The target was a DNA (cytosine-5-)-methyltransferase from Eubacteriales, possibly a single domain of it: MLVAENVRGFDKLEKNAELFKVFLKNFYNAWGLEARETIKPISVKYVKEKGGNPYLRFDYEMYGKKEWLHVTGSGTWY

The starting binder was a nanobody, numbered sequentially rather than by an antibody scheme: QVKLQESGGGLVQPGGSLRLSCASSVPVSGLHFMGWYRQAPGKQRELVAGIFKSGSTAYADSVKGRFTISRDDAKNTVFLQMNSLTTEDTAVYYCNAHELIGGRGTEYWGQGTQVTVSS

Predicted structure:
């Protein structure tokens, strides 16, 4: 159901595109059926702040509420 | 493993109030989502209220304005304040938590607590 290529900002991920694809599948499957049906991806972008580790910022909705999280280079998120 | 312990259910008259508690064996501030679901006989389980790690809250339309979810990080507990109860609120209420770490998610459920609204 969720298609990573349709998420705003995907086309700018370049080398990080595969990381995001794997993340999105795992993220979707991490939720129970009721919650996962409410997930609406908003956007993804690469972030590298001075002195910090790079990550992907993923913005989404769940139960109609906007949320976001960090996707690390190892594929974990927080 | 996260363990969730519900309390606070019972019998209440229409118009009354109850406060449900869900104690967590791990810091609730670290869980990505905690929620209350309910299931009445013959019906599908539905979300009642949820609270995200960010502090954002979500409610079913049928309970907006009457129920309030809150999180007390010091007590590792999530609460559901239920006001202006009606017979339509009669159900088993389940605490739920999601831990979304390590590229996989883990979902935890409490045992359920019965709420009965009856004259």
């Amino acid at each position: 159901m969720l298609v990573a290529e349709n998420v705003r900002g995907f086309d700018k991920l370049e080398k990080n595109a595969e990381l995001f694809k794997v993340f999105l599948k795992n993220f979707y499957n991490a939720w129970g059926l009721e919650a996962r049906e409410t997930i609406k991806p908003i956007s993804v972008k690469y972030v590298k702040e001075k002195g910090g580790n790079p990550y992907l910022r993923f913005d989404y909705e769940m139960y109609g509420k906007k949320e976001w999280l960090h996707v690390t280079g190892s594929g974990t998120w927080y | 493993q996260v363990k969730l312990q519900e309390s606070g259910g019972g019998l209440v008259q229409p118009g009354g109030s109850l406060r449900l508690s869900c104690a967590s064996s791990v810091p609730v501030s670290g869980l990505h989502f905690m929620g209350w679901y309910r299931q009445a006989p013959g019906k599908q389980r539905e979300l009642v209220a949820g609270i995200f790690k960010s502090g954002s809250t979500a409610y079913a339309d049928s309970v907006k304005g009457r129920f309030t979810i809150s999180r007390d990080d010091a007590k590792n507990t999530v609460f559901l304040q239920m006001n202006s109860l009606t017979t339509e609120d009669t159900a088993v209420y389940y605490c739920n938590a999601h831990e979304l770490i390590g590229g996989r998610g883990t979902e935890y459920w409490g045992q359920g607590t019965q709420v009965t609204v009856s004259s």

All structures and effects on binding were computed, and none was tested experimentally.

## Trial 1: Positions 52 and 101

After p.Phe52Asn and p.Ile101Pro, the binder was predicted to bind far more loosely than the starting design, which served as the first reference. In CDR2, Phe52 had rested against target Met62, Lys65 and Glu67, whereas Ile101 in CDR3 had made no consistent contact. The variant could not be placed reliably on the target. Loss of the aromatic ring was a plausible cause, but the two replacements were not separated.

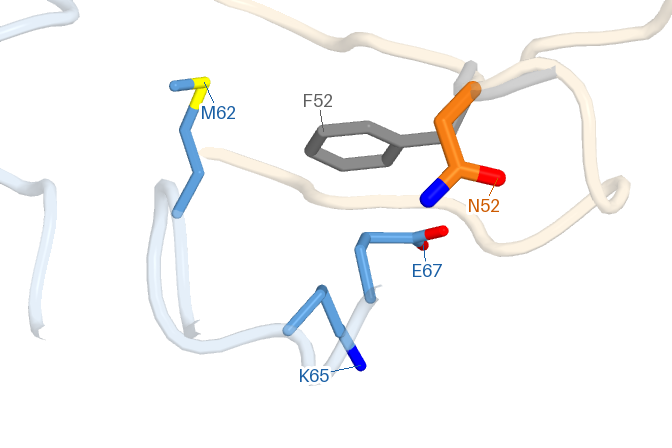
Replacement p.Phe52Asn laid onto the earlier pose near target Met62, Lys65 and Glu67, with the old side chain gray, the new one orange and target residues blue. Throughout, dashed lines are the polar contacts of just the one model drawn; the text goes by what most predictions agree on, which may be fewer bonds.

## Trial 2: Position 54

The p.Ser54Leu mutant showed diminished binding in the model. Binder Ser54 had formed a hydrogen bond with target Glu67, and with leucine the binding mode became uncertain. Leucine has no hydroxyl to offer a carboxylate, which probably made it a poor neighbor for this acidic residue.

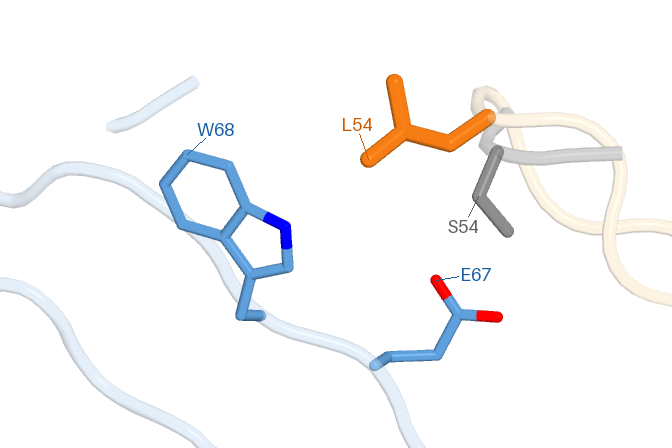
Replacement p.Ser54Leu with target Glu67 and Trp68.

## Trial 3: Position 58

Our model estimated that p.Ala58Pro boosted binding, and this variant became the reference. Alanine at this CDR2 position had contacted target Lys65, while proline reached Tyr63 as well. Elsewhere, binder Ser56 gained packing against target Lys65, although binder Thr57 lost its backbone hydrogen bond to that lysine and binder Leu100 lost contact with target Trp31. The compact proline ring may have filled the space beside the tyrosine while stiffening the binder backbone.

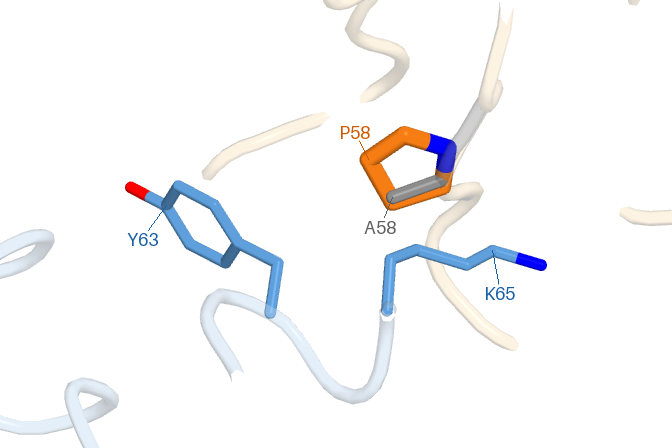
Replacement p.Ala58Pro with target Tyr63 and Lys65.

## Trial 4: Position 58

Modeling suggested that, upon p.Pro58Trp, the binder lost much of its affinity. Proline had fitted against target Tyr63 and Lys65, but no dependable arrangement emerged with tryptophan. The indole was possibly too large for the space, and the backbone constraint of proline was also gone.

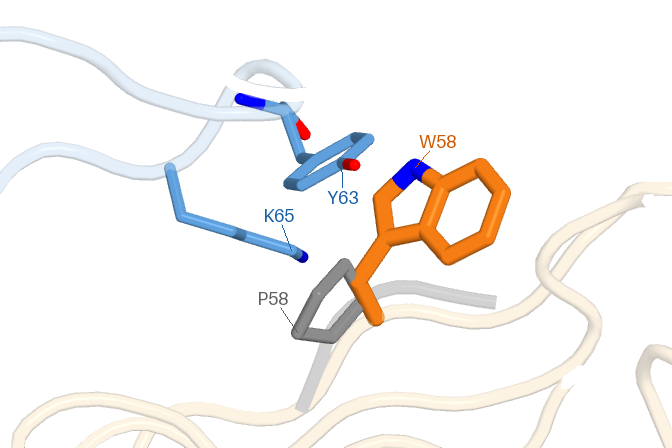
Replacement p.Pro58Trp beside target Tyr63 and Lys65.

## Trial 5: Position 58

When p.Pro58Asn was modeled, the complex was strongly destabilized, and its geometry was left unresolved. Asparagine is much smaller than tryptophan, so bulk alone was unlikely to explain both losses. Its polar amide presumably substituted poorly for the nonpolar ring that had met target Tyr63 and Lys65.

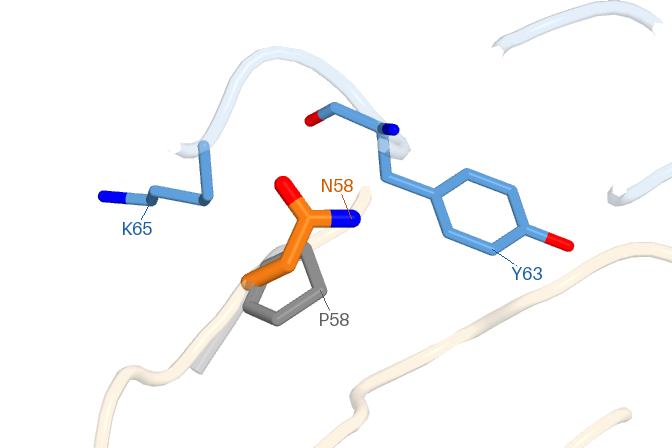
Replacement p.Pro58Asn near target Tyr63 and Lys65.

## Trial 6: Positions 52 and 58

Together, p.Phe52Gly and p.Pro58Ala made predicted binding much weaker. The pair removed the phenyl ring from target Met62, Lys65 and Glu67 and the proline ring from target Tyr63 and Lys65, leaving no credible complex. Alanine at position 58 had already proved less favorable in the models, and the additional cost of glycine was not isolated.

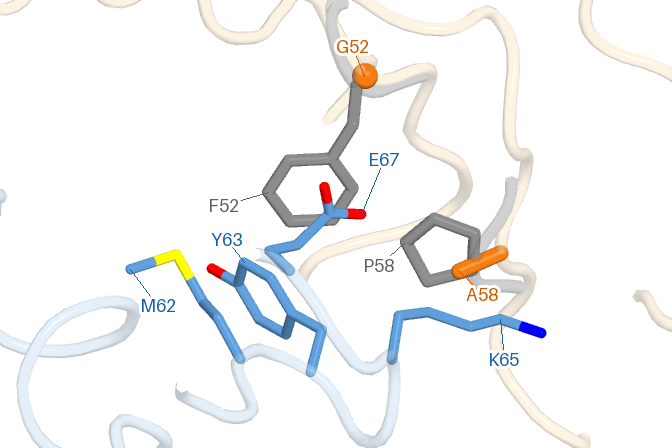
Replacements p.Phe52Gly and p.Pro58Ala laid onto the earlier pose, with target Met62, Tyr63, Lys65 and Glu67.

## Trial 7: Positions 102 and 103

After p.Gly102Ser and p.Gly103Ala, the binder was expected to bind about as before, and the reference was kept. Both CDR3 glycines had only grazed the target, around Thr76. The new serine brushed target Trp77, the alanine made no lasting contact, and binder Leu100 lost the packing against Trp77 that it had in the reference. These peripheral positions appeared to tolerate small side chains without benefit.

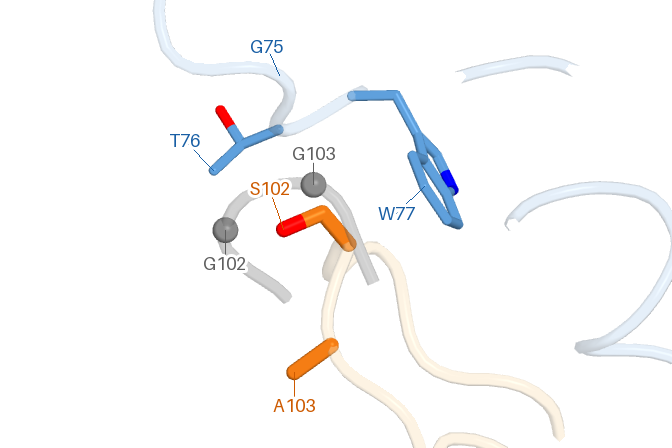
Replacements p.Gly102Ser and p.Gly103Ala, with the old binder laid onto the new pose near target Gly75, Thr76 and Trp77.

## Trial 8: Position 58

For the p.Pro58Leu mutant, computed binding was greatly diminished. The contacts of proline with target Tyr63 and Lys65 gave way to an ill-defined complex. Since leucine is also nonpolar, hydrophobicity seemed insufficient. Taken with alanine, tryptophan and asparagine, the result pointed to the particular shape or rigidity of proline.

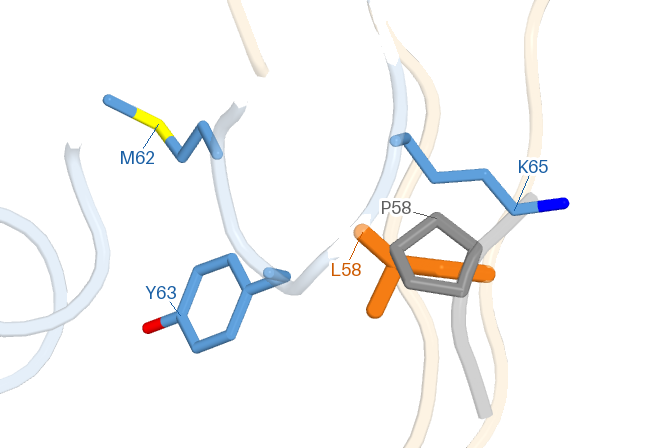
Replacement p.Pro58Leu with target Met62, Tyr63 and Lys65.

## Trial 9: Position 56

Our model estimated that p.Ser56Tyr sharply diminished binding. Binder Ser56 had lain against target Lys65 and formed a hydrogen bond with target Glu67, whereas the variant had no trustworthy placement. Tyrosine keeps a hydroxyl but holds it much farther from the backbone, so it probably could not reproduce that bond and may have crowded the target strand.

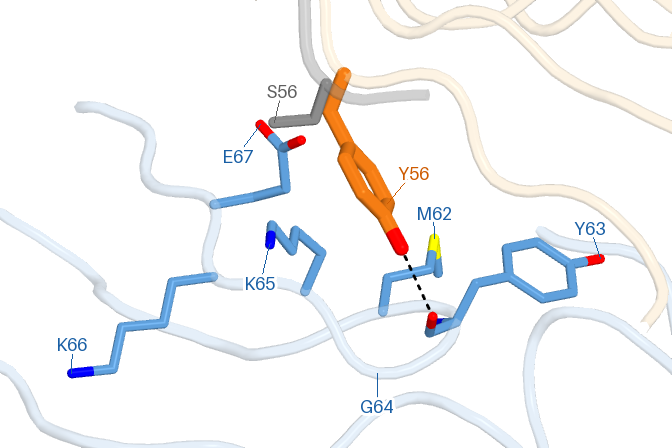
Replacement p.Ser56Tyr beside the target segment from Met62 to Glu67.

## Trial 10: Positions 33 and 105

Modeling suggested that, upon p.Phe33Lys and p.Gly105Ser, the binder suffered a large loss of affinity. Phe33 in CDR1 had engaged target Trp31 and Tyr63, while Gly105 in CDR3 had only skimmed target Ala30 and Trp77. The new contacts could not be established. A charged amine would be expected to suit two aromatic neighbors less well than a phenyl ring, although this trial alone could not apportion the loss.

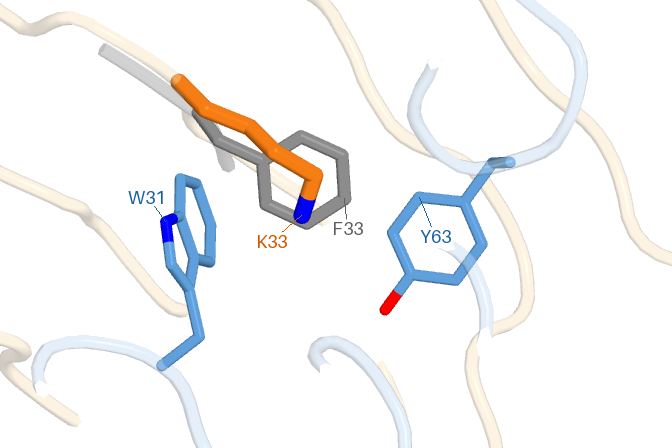
Replacement p.Phe33Lys with target Trp31 and Tyr63.

## Trial 11: Position 52

When p.Phe52Val was modeled, the complex was severely destabilized, with no convincing orientation for the binder. This single replacement showed that binder Phe52 mattered in its own right. Valine is hydrophobic but short and branched, and probably could not span target Met62, Lys65 and Glu67 as the flat ring had.

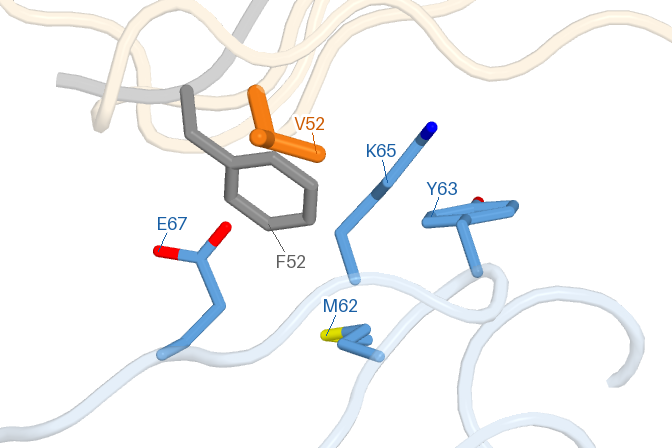
Replacement p.Phe52Val with target Met62, Tyr63, Lys65 and Glu67.

## Trial 12: Position 105

Alone, p.Gly105Ser made essentially no difference to predicted binding and was not carried forward. Serine settled against target Trp77, which glycine had touched only lightly, while binder Phe52 lost its contact with target Lys65. This neutral result implicated p.Phe33Lys as the main cause of the loss in trial 10.

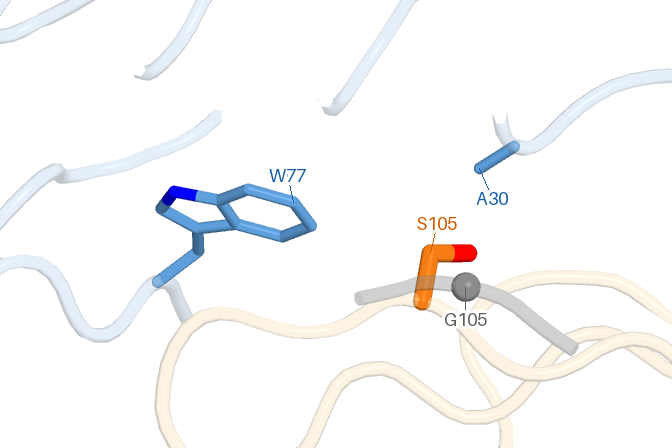
Replacement p.Gly105Ser with target Ala30 and Trp77.

## Trial 13: Position 52

After p.Phe52Tyr, the binder was predicted to bind far more loosely, and its position on the target was uncertain. Only a hydroxyl had been added to the ring that lay against target Met62, Lys65 and Glu67. That group may have clashed or been buried without a partner. Alongside the valine result, this suggested a site closely matched to phenylalanine.

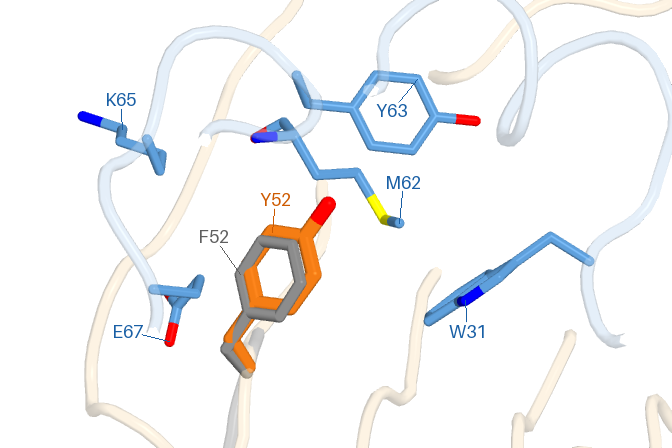
Replacement p.Phe52Tyr laid onto the earlier pose, with target Trp31, Met62, Tyr63, Lys65 and Glu67.

## Trial 14: Positions 98 and 100

In the mutant combining p.His98Glu and p.Leu100Phe, modeled binding was greatly enhanced, and both replacements joined Pro58 in the new reference. Binder His98 had contacted target Trp31 and formed a hydrogen bond with the backbone of target Ala30. Glutamate kept the Trp31 contact but bonded to the backbone of target Gly32, consistent with a carboxylate accepting a hydrogen bond from an amide. Binder Leu100 had leaned on target Trp77, whereas the broader phenylalanine covered target Ala30, Trp31 and Trp77.

Contacts with target Glu34 also shifted. Binder Arg45 recovered a salt bridge seen in the starting design, binder Leu47 lost a backbone hydrogen bond, and binder Glu107 brought a potentially repulsive negative charge nearby. The gain could not be assigned to either replacement alone.

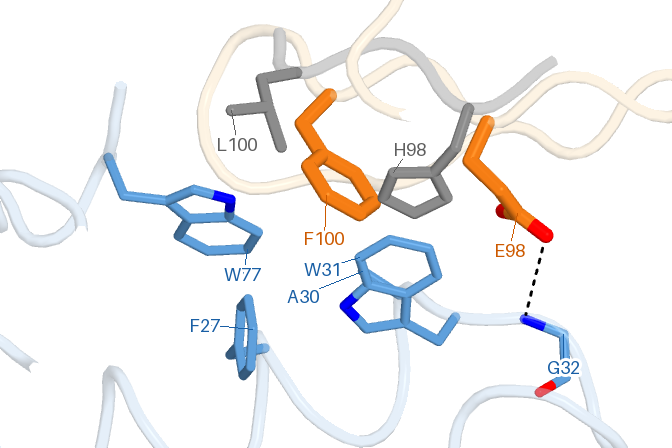
Replacements p.His98Glu and p.Leu100Phe with target Phe27, Ala30, Trp31, Gly32 and Trp77.

## Trial 15: Position 104

Our model estimated that p.Arg104Glu diminished binding. Arginine had made only glancing contact with target Ala30 and Trp77, and glutamate still grazed Trp77, so the contacts did not explain the result. One possibility was that further negative charge was unfavorable in a CDR3 already carrying Glu98 and Glu107.

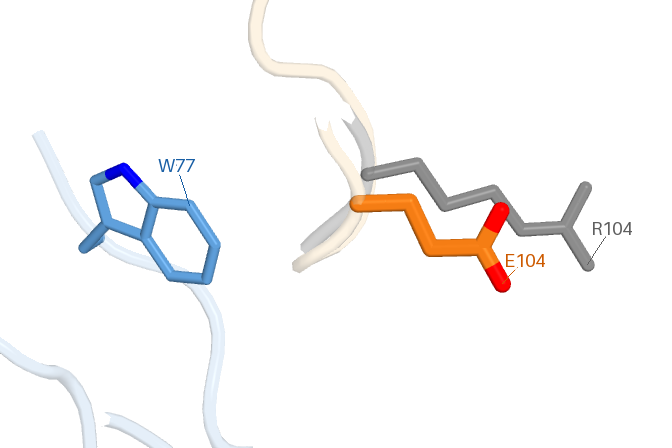
Replacement p.Arg104Glu with target Trp77.

## Trial 16: Position 100

Modeling suggested that, upon p.Phe100His, the binder gained affinity, making this variant the reference. Histidine preserved the packing of phenylalanine against target Ala30, Trp31 and Trp77 and added a hydrogen bond to Trp77. The imidazole probably suited this site because it combined a flat aromatic face with nitrogens capable of hydrogen bonding.

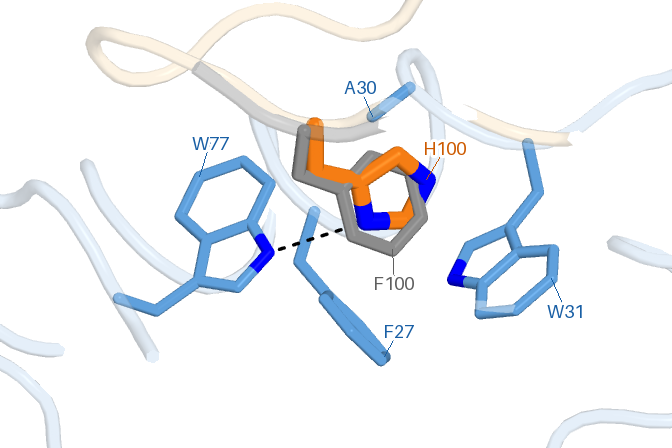
Replacement p.Phe100His with target Phe27, Ala30, Trp31 and Trp77.

## The resulting design

The best design carried p.Ala58Pro, p.His98Glu and p.Leu100His. Its interface was modeled with confidence, and it was predicted to bind far better than the starting nanobody.

Its sequence was: QVKLQESGGGLVQPGGSLRLSCASSVPVSGLHFMGWYRQAPGKQRELVAGIFKSGSTPYADSVKGRFTISRDDAKNTVFLQMNSLTTEDTAVYYCNAEEHIGGRGTEYWGQGTQVTVSS

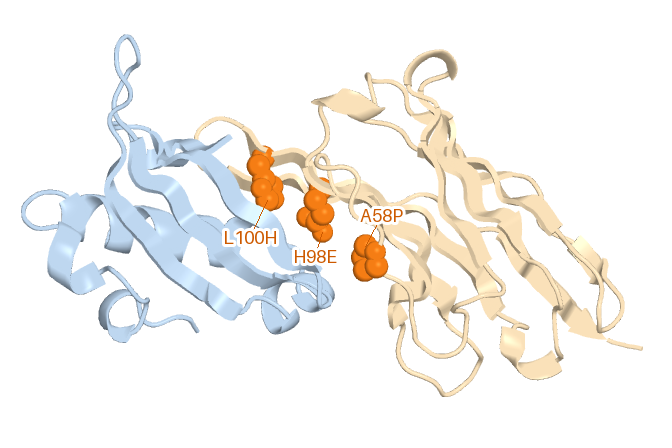
The whole final complex, with the target pale blue, the binder pale orange and side chains differing from the start as orange spheres.

The predictions favored a binder that fitted closely along the target segment from Met62 to Glu67, with phenylalanine at binder position 52, proline at 58, and small hydrogen-bonding serines at 54 and 56 facing target Glu67. They also favored an aromatic residue at binder position 33 against target Trp31 and Tyr63. In the binder framework, Tyr37, Arg45 and Leu47 between them engaged target Glu34 and Tyr63, although these positions were never varied.

In CDR3, the preferred combination was glutamate at 98, bonded to the backbone of target Gly32, and a ring at 100 against target Ala30, Trp31 and Trp77, with histidine ahead of phenylalanine. Small replacements at binder positions 102, 103 and 105 made little difference. The predictions argued against enlarging the two serines, exchanging Pro58, placing lysine at 33, reversing the charge at 104, or altering Phe52 even by a single hydroxyl.